Researcher: The binder covers a patch of helices and adjoining loops, with both acidic and hydrophobic side chains, on an MmcQ/YjbR family DNA-binding protein from Opitutaceae.

The target sequence, possibly one domain of the protein, is: MAATLTLVRRLALALPEVTERLCHGTPTFYVRKKLMLRMWEDGETLVCKLPMELRDTLIDEAPDVFSTTDHYRDYPTVLINLNAVSPSVLATRITAAWREVAPAKLVAQHPTLST

The starting antibody Fv is: VH: QVQLQESGPGLVAPSQSLSITCTVSGFSLTSSVVNWVRQPPGKGLEWLGMIRYDGSTAYNSALKSRLSISKDNSKSQVFLKMNSLHTDDTARYYCARSTDKGMAYWGQGTTVTVSS VL: DIVLTQSPASLSASVGETVTITCRASGNIYNAVAWYQQKQGKSPQLLVYYAFLLADGVPSRFSGSGSGTQYSLKINSLQPDDFGSYYCQHALRYKTFGGGTKLEIK

Modelled complex:
């Protein structure tokens, strides 16, 4: 089953202190003012924070699901194709983006979300 | 549906080269990663290398100088070649398809014995 | 290269017990960990990917956990069909396997 913006919102906004606002006209998700996720204008591509090492592995394994562009090459982000990603993998990636971006004290307060 | 089948020589002499063919069905080699893994008798699994959808490869660093992986997309075949065989290369050789969900699909493997 | 150290190397347990197998990485692998079961004479079967997601058809008595460099596979209510070998594997850049754990049912 393909993922949607509705699923992205449900997963992201369930995480502690995550908020949504528009950034240049697209839905963008923050934890304590730090960007963790951004929708592209196509409504089908999600920009998601993660370590570059994991990005390269995910792209190698599933290029239909994960990609990057020259613009994002030097940023710790991956592009997720919402039409191809499974809901469980999407949930895992969104929670990991929160962990990557959130302050260490906030992450420590929610140990069940750190796995 | 998704299937992989290895075909190899069975018995090979030391110092010779090993060639194994993995024939796949139910998926396209232009959108998948195929891995080679071996298991010596009574021992653990050892990853040998992979070939990606675009033909690029990666190899186990300890074996890299002796390994070559290639494919023929139109024949749905992946090839493993290993040079300068040793008796320690005796093992069951597997091909396996991986995705972002791990190596979920394995062939049944083919045994290669390196002996005089 | 990241080295995986799997423990214990062998384990005996009774039906109905809970067992835990661990996998330690020499560096952070960002939950890019899979676990495999191999029954005697058969090909490996994927149990867990991305440290804690169950592969299709795997019973919920199997679970994975961990983060950073420390990962575990847990089997609740051990069944006779669960004996065999278990391998962890990381997928970060290369696909290194742990040394394996042989699980024998008492």
């Amino acid at each position: 089953m393909a993922a949607t913006l509705t699923l992205v919102r449900r997963l992201a906004l369930a995480l502690p202190e995550v908020t949504e606002r528009l950034c240049h006209g697209t839905p963008t998700f923050y934890v304590r003012k730090k960007l963790m996720l951004r929708m592209w204008e196509d409504g089908e591509t999600l920009v998601c924070k993660l370590p570059m090492e994991l990005r390269d592995t995910l792209i190698d394994e599933a290029p239909d699901v994960f990609s990057t562009t020259d613009h994002y090459r030097d940023y710790p982000t991956v592009l997720i194709n919402l039409n191809a990603v499974s809901p469980s993998v999407l949930a895992t990636r969104i929670t990991a983006a929160w962990r990557e971006v959130a302050p260490a004290k906030l992450v420590a307060q929610h140990p069940t979300l750190s796995t | 549906q998704v299937q992989l089948q290895e075909s190899g020589p069975g018995l090979v002499a030391p110092s010779q080269s090993l060639s194994i063919t993995c024939t796949v069905s139910g998926f396209s080699l232009t959108s998948s990663v195929v891995n080679w893994v071996r298991q010596p008798p009574g021992k653990g699994l050892e990853w040998l290398g992979m070939i990606r959808y675009d033909g690029s490869t990666a190899y186990n660093s300890a074996l890299k100088s002796r390994l070559s992986i290639s494919k023929d997309n139109s024949k749905s075949q992946v090839f493993l070649k290993m040079n300068s065989l040793h008796t320690d290369d005796t093992a069951r050789y597997y091909c396996a398809r991986s995705t972002d969900k791990g190596m979920a699909y394995w062939g049944q493997g083919t045994t290669v014995t390196v002996s005089s | 290269d990241i080295v995986l150290t799997q423990s214990p190397a062998s384990l005996s347990a009774s039906v109905g017990e809970t067992v835990t197998i661990t996998c330690r990485a020499s560096g952070n692998i960002y939950n890019a960990v899979a676990w495999y079961q191999q029954k005697q004479g058969k090909s490996p079967q994927l149990l867990v990917y991305y440290a804690f997601l169950l592969a299709d058809g795997v019973p919920s008595r199997f679970s994975g956990s961990g983060s950073g460099t420390q990962y575990s596979l847990k089997i609740n209510s051990l069944q006779p069909d669960d004996f065999g070998s278990y391998y962890c594997q990381h997928a970060l850049r290369y696909k290194t396997f742990g040394g394996g754990t042989k699980l024998e049912i008492k």

Modeller: All structures and outcomes here are computed predictions, and none is confirmed by experiment. Numbering runs sequentially along each chain, without an antibody scheme. H: and L: mark the binder's heavy and light chains, and target residues have no prefix.

Researcher: What do H:Thr99Ile and L:Asn31Lys do together? H:Thr99 only grazes Glu61, and L:Asn31 grazes Thr115.

Modeller: The variant ranks far worse, with no reliable binding pose. Such faint starting contacts don't explain the drop, and either substitution could be responsible.

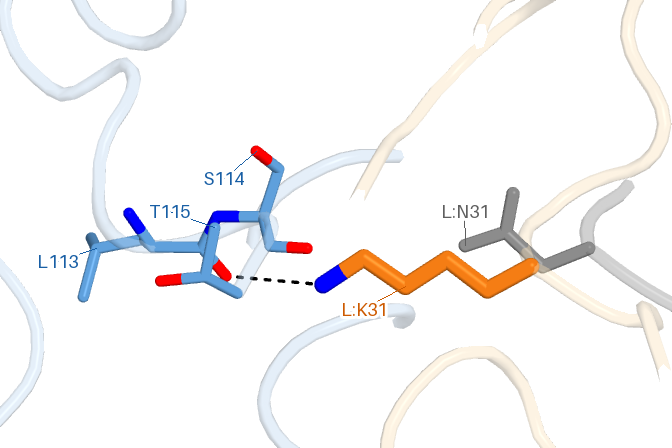
L:Asn31Lys near Leu113, Ser114 and Thr115, with the old side chain gray, the new one orange and target residues blue. Here and below, any dashes link polar atoms that lie close in one sampled model; the text counts only contacts that most of the models share.

Researcher: Take L:Leu53Phe with L:Lys95Phe. The leucine rests on Ser88, and the lysine forms a salt bridge with Glu61.

Modeller: Predicted affinity is much lower, and the placement becomes uncertain. Phenylalanine cannot pair with a carboxylate, so losing the salt bridge is a plausible cause, though the bulkier L:Phe53 may contribute.

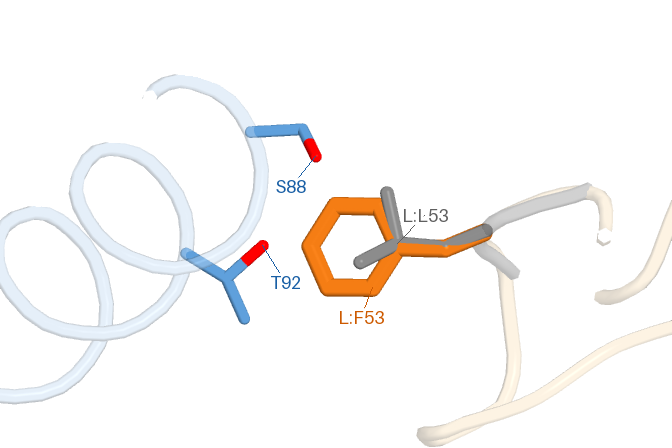
L:Leu53Phe beside Ser88 and Thr92, superimposed on the parent's pose.

Researcher: How about H:Arg52Gly, L:Tyr30Ser and L:Leu53Asn? H:Arg52 lies against Asp60 in a salt bridge, L:Tyr30 covers Pro51 and Leu54, and L:Leu53 meets Ser88.

Modeller: This combination is expected to hurt, and no dependable pose emerges. It removes a charge pair and hydrophobic surface at once, so the losses can't be separated.

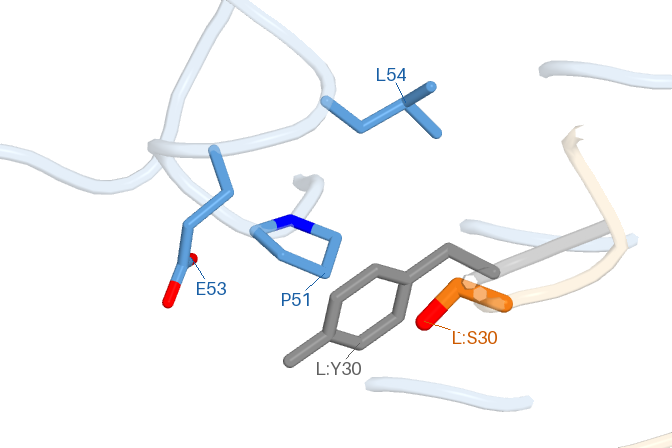
L:Tyr30Ser with Pro51, Glu53 and Leu54, overlaid on the parent's pose.

Researcher: Consider H:Ser32Tyr, H:Asp100Gln and L:Leu92Phe. The serine has no consistent contact, the aspartate sits against Ala62 and Phe66, and the leucine against Glu53 and Leu54.

Modeller: It is far inferior by the score. Without a trustworthy pose, I can't tell whether the added aromatic bulk or the lost negative charge matters more.

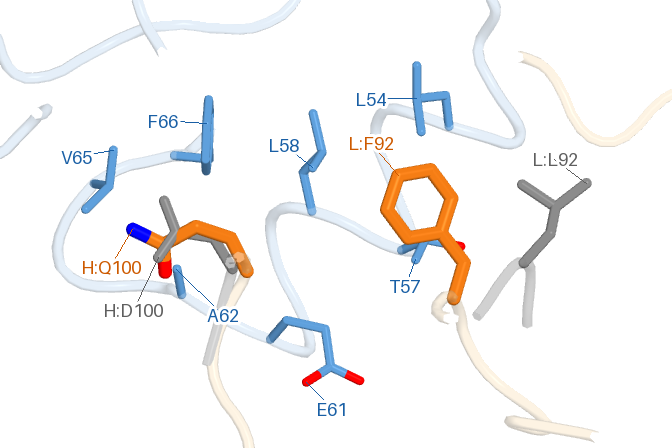
H:Asp100Gln and L:Leu92Phe among Leu54, Thr57, Glu61, Ala62 and Phe66, placed on the parent's pose.

Researcher: And L:Tyr30Phe, L:Phe52Tyr and L:Leu92Gln? The old residues touch Pro51 and Leu54, Thr115, and Glu53 and Leu54, respectively.

Modeller: These are expected to reduce affinity sharply, and the complex is no longer modelled with confidence. The aromatic exchanges only remove or add a hydroxyl, whereas glutamine puts a polar amide beside hydrophobic Leu54. That makes L:Leu92Gln a suspect, without isolating it.

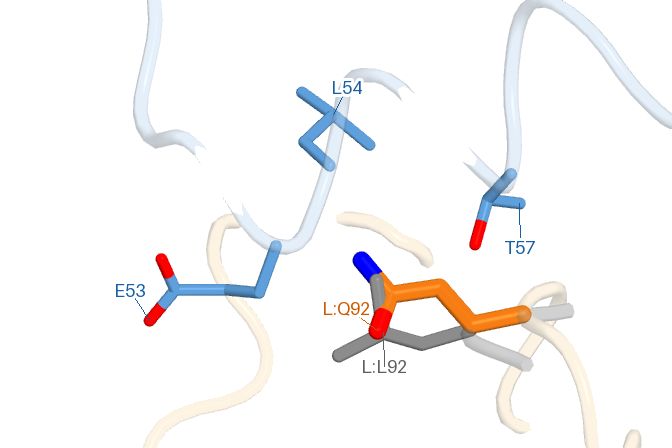
L:Leu92Gln next to Glu53, Leu54 and Thr57.

Researcher: What about H:Val33Tyr, H:Ser98Thr and L:Phe52Ile? H:Val33 brushes Asp60 and Glu61, H:Ser98 hydrogen-bonds to Glu61, and L:Phe52 leans on Thr115.

Modeller: The ranking is about the same, so the parent sequence stays. H:Tyr33 packs against Asp60 and Glu61, while H:Thr98 touches Glu61 without the hydrogen bond. L:Ile52 still meets Thr115, and H:Asp100 picks up Val65. Added packing may offset the lost bond.

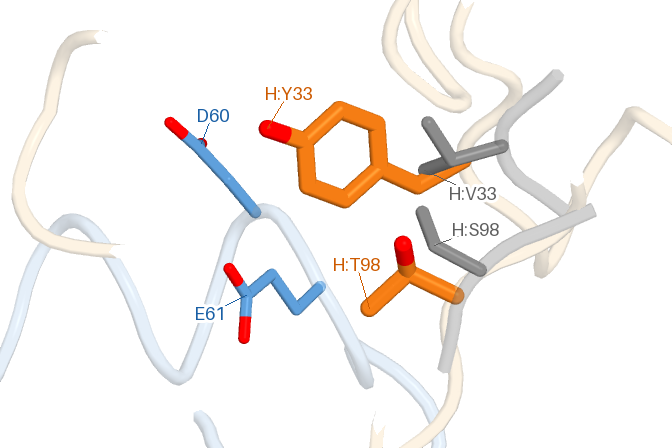
H:Val33Tyr and H:Ser98Thr facing Asp60 and Glu61.

Researcher: Suppose H:Asp100Glu accompanies L:Leu92Gln. The aspartate contacts Ala62 and Phe66, and the leucine Glu53 and Leu54.

Modeller: That pair ranks far worse and yields no credible pose. L:Leu92Gln again appears in a large drop, suggesting that Leu54 prefers a nonpolar neighbor. The glutamate's own effect can't be read from this variant.

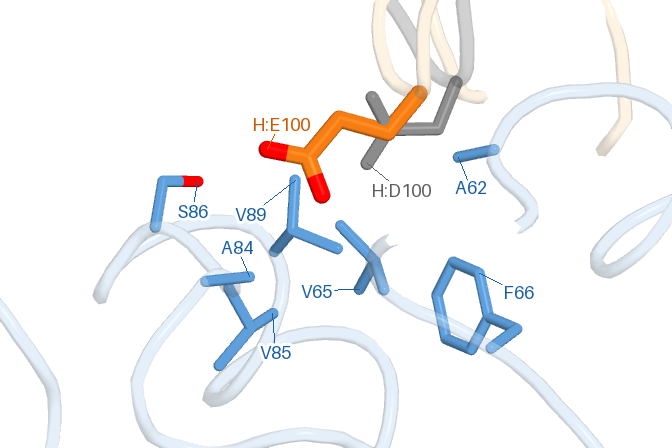
H:Asp100Glu amid Ala62, Val65, Phe66, Ser86 and Val89.

Researcher: What does L:Phe52Tyr do alone, given that the phenylalanine lies on Thr115?

Modeller: Predicted affinity is essentially unchanged, and the substitution isn't kept. Tyrosine preserves the Thr115 contact, and L:Leu53 now reaches Thr92. The hydroxyl seems tolerated, so it is unlikely to explain the earlier drop by itself.

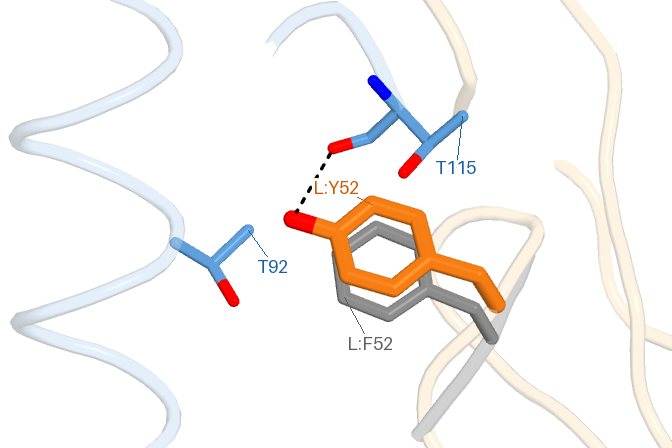
L:Phe52Tyr with Thr92 and Thr115.

Researcher: How do H:Arg52Tyr, H:Asp100Asn and L:Tyr30Asp fare? They replace the partners of Asp60, of Ala62 and Phe66, and of Pro51 and Leu54.

Modeller: They are expected to hurt badly, leaving the pose unresolved. Asp60 loses its positive partner, and a carboxylate replaces the ring over a hydrophobic patch. Either could be costly, as could neutralizing H:Asp100.

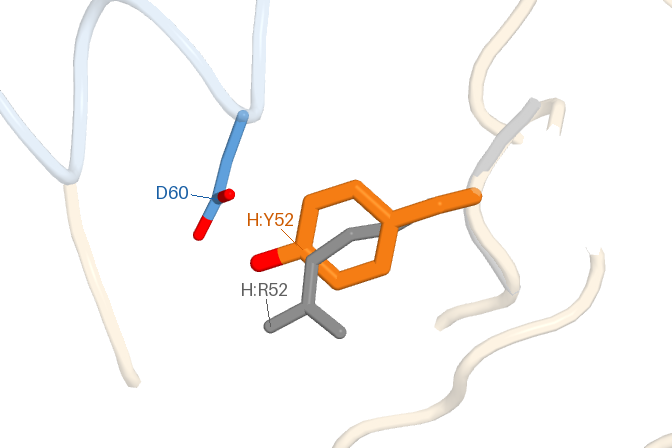
H:Arg52Tyr opposite Asp60, superimposed on the parent's pose.

Researcher: And H:Arg52His on its own, at the salt bridge with Asp60?

Modeller: It ranks worse, again without a reliable placement. Histidine is shorter and mostly uncharged at neutral pH, so it probably can't sustain that bridge. This isolates a cost of replacing the arginine and fits the glycine and tyrosine variants.

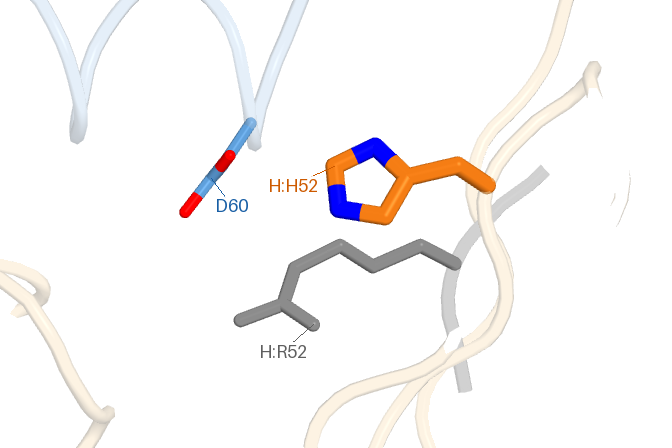
H:Arg52His opposite Asp60.

Researcher: Take H:Val33Thr with L:Asn31Gln. The valine lightly touches Asp60 and Glu61, and the asparagine lightly touches Thr115.

Modeller: Predicted affinity is much higher, and this becomes the parent sequence. H:Thr33 hydrogen-bonds to the Asp60 backbone, while L:Gln31 merely skims Arg99, Ser114 and Thr115. H:Ser98 also gains packing on Glu61, and L:Ala91 a backbone hydrogen bond with Thr57. Threonine offers a hydroxyl within valine's shape, an appealing explanation, but neither substitution appears alone.

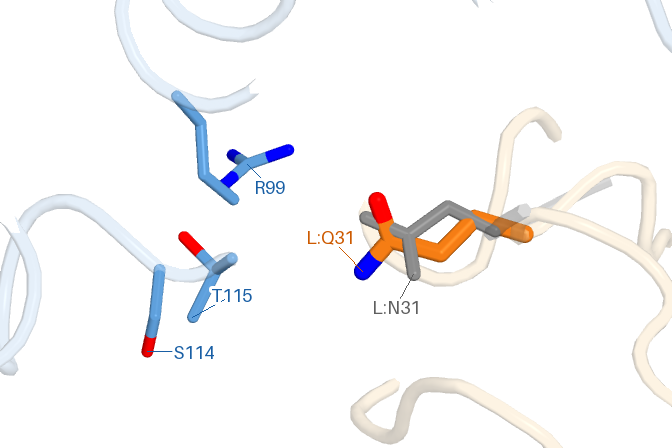
L:Asn31Gln near Arg99, Ser114 and Thr115.

Researcher: From that parent, what of L:Leu53Ile and L:Ala91Tyr? The leucine meets Ser88, and the alanine has that backbone bond with Thr57.

Modeller: The score scarcely moves, and neither is retained. L:Ile53 packs against Thr92 instead, and L:Tyr91 only brushes Thr57. H:Tyr53 gains contact with Asp60 and H:Asp100 with Phe66, while H:Ser98 loses its packing on Glu61. The gains and losses may cancel.

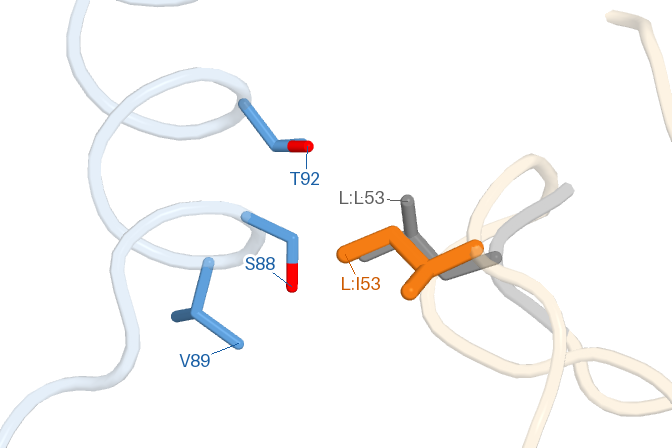
L:Leu53Ile beside Ser88, Val89 and Thr92.

Researcher: Consider L:Gln31Trp, L:Leu53Ser and L:Ala91His. The old residues skim Arg99, Ser114 and Thr115, rest on Ser88, and bond to Thr57, respectively.

Modeller: The variant is far inferior by the score. The binder shifts, and L:Arg93 loses its backbone hydrogen bond with Thr57. L:Trp31 lies against Arg99, but L:Ser53 only grazes Thr92, and L:His91 only grazes Thr57 and Glu61. The new contact apparently can't compensate for the disturbed fit.

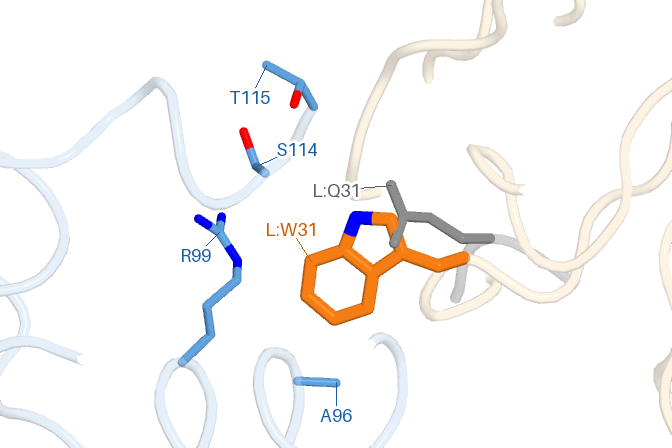
L:Gln31Trp among Ala96, Arg99, Ser114 and Thr115.

Researcher: What about H:Asp100Glu alone? In this parent, the aspartate sits against Ala62 and Val65.

Modeller: It is expected to enhance affinity and joins the parent sequence. H:Glu100 packs against Val65 and Val89 and hydrogen-bonds to both the backbone and side chain of Ser86. The extra methylene probably brings the carboxylate within reach. This adds to the suspicion that L:Leu92Gln caused the earlier pair's drop, although the parent differs.

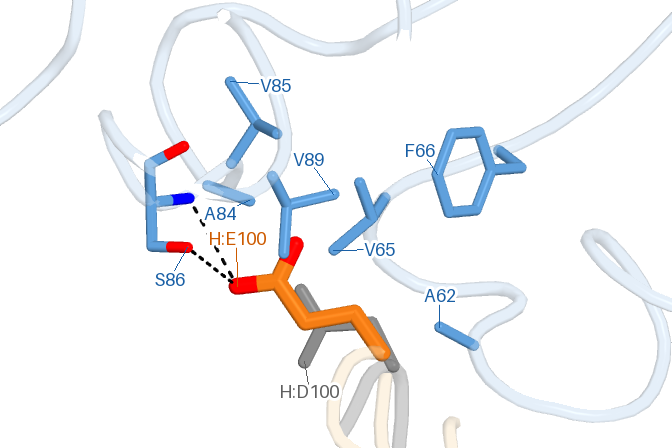
H:Asp100Glu with Ala62, Val65, Ser86 and Val89.

Researcher: How does H:Ser32Tyr with L:Val33Leu compare? The serine brushes Pro63, and the valine has no persistent target contact.

Modeller: It ranks worse. H:Tyr32 packs against Asp64 and hydrogen-bonds to it, while L:Leu33 still makes no lasting contact. The contacts don't account for the decline, and an added hydrogen bond evidently needn't improve a design overall.

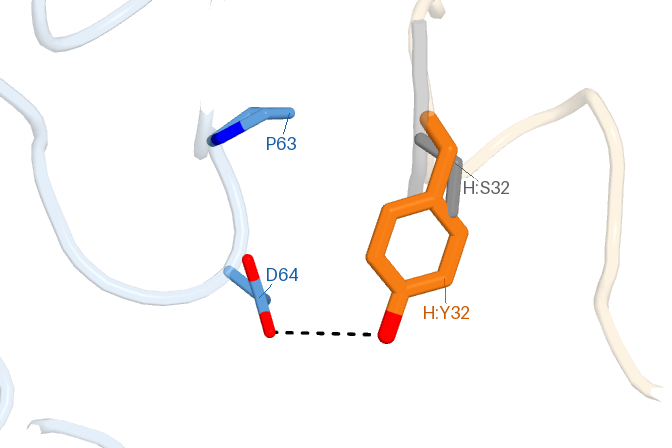
H:Ser32Tyr beside Pro63 and Asp64.

Researcher: And L:Ala32Met, L:Leu92Phe and L:Arg93Lys? The alanine grazes Leu54 and Thr57, the leucine rests on Leu54, and the arginine has a backbone hydrogen bond with Thr57.

Modeller: Together they are superior by the score, and all enter the parent sequence. L:Met32 packs against Leu54, Thr57 and Leu58, and L:Phe92 against Glu53 and Leu54. L:Lys93 keeps the backbone bond, though L:Ala91 loses its own. Fuller hydrophobic coverage of the helix is the likely benefit, but the credit can't be divided. L:Leu92Phe also appears in a much poorer variant, so context matters.

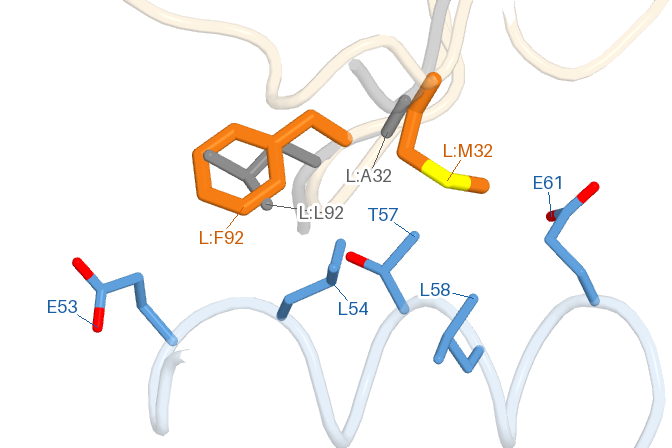
L:Leu92Phe and L:Ala32Met along Glu53, Leu54, Thr57 and Leu58.

Researcher: What happens with H:Thr33Asn, where the threonine hydrogen-bonds to the Asp60 backbone?

Modeller: Predicted affinity is lower, so threonine stays. Asparagine keeps the bond, and L:Tyr50 gains contact with Leu58. However, H:Ser98 loses its hydrogen bond and packing with Glu61, and H:Glu100 leaves Val65. The effect on neighboring contacts seems to matter here, beyond the bond itself.

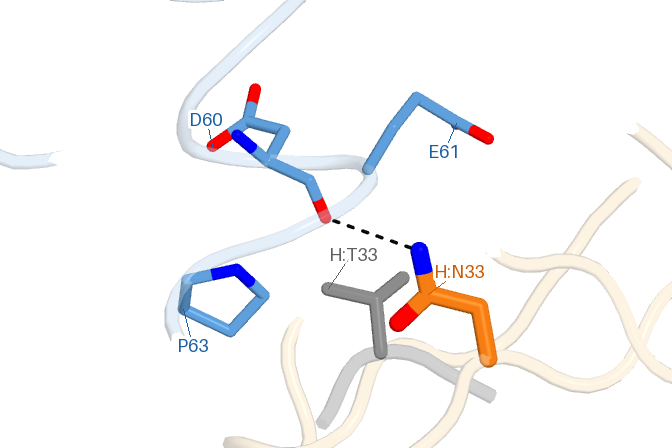
H:Thr33Asn near Asp60, Glu61 and Pro63.

Researcher: Which design comes out best overall?

Modeller: The one carrying H:Val33Thr, H:Asp100Glu, L:Asn31Gln, L:Ala32Met, L:Leu92Phe and L:Arg93Lys. It ranks far better than the start, and its interface is predicted with confidence.

Its sequence is: VH: QVQLQESGPGLVAPSQSLSITCTVSGFSLTSSTVNWVRQPPGKGLEWLGMIRYDGSTAYNSALKSRLSISKDNSKSQVFLKMNSLHTDDTARYYCARSTEKGMAYWGQGTTVTVSS VL: DIVLTQSPASLSASVGETVTITCRASGNIYQMVAWYQQKQGKSPQLLVYYAFLLADGVPSRFSGSGSGTQYSLKINSLQPDDFGSYYCQHAFKYKTFGGGTKLEIK

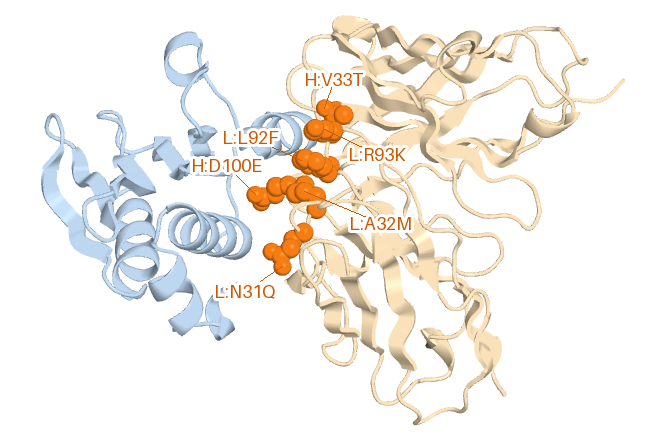
The whole final complex, with the target pale blue, the binder pale orange and side chains that differ from the start as orange spheres.

Researcher: So what does this target want from a binder?

Modeller: The predictions favor positive partners for its acidic pair, with H:Arg52 at Asp60 and L:Lys95 at Glu61, the arginine having the more direct evidence. Small hydroxyl side chains complement them: H:Thr33 at the Asp60 backbone and H:Ser98 at Glu61. At H:100, they favor glutamate, long enough to reach Ser86 while lying against Val65 and Val89.

Around Pro51, Leu54 and Leu58, they favor aromatic or hydrophobic cover from L:Tyr30, L:Met32 and L:Phe92, with the backbone bond between L:93 and Thr57 preserved. The Thr115 contact at L:52 appears more forgiving.

The predictions argue against removing the salt bridges, putting asparagine at H:33, or replacing the cover on Leu54 with small or polar side chains, though that last warning rests on combined substitutions. They also discourage gaining a new contact at the expense of the existing fit.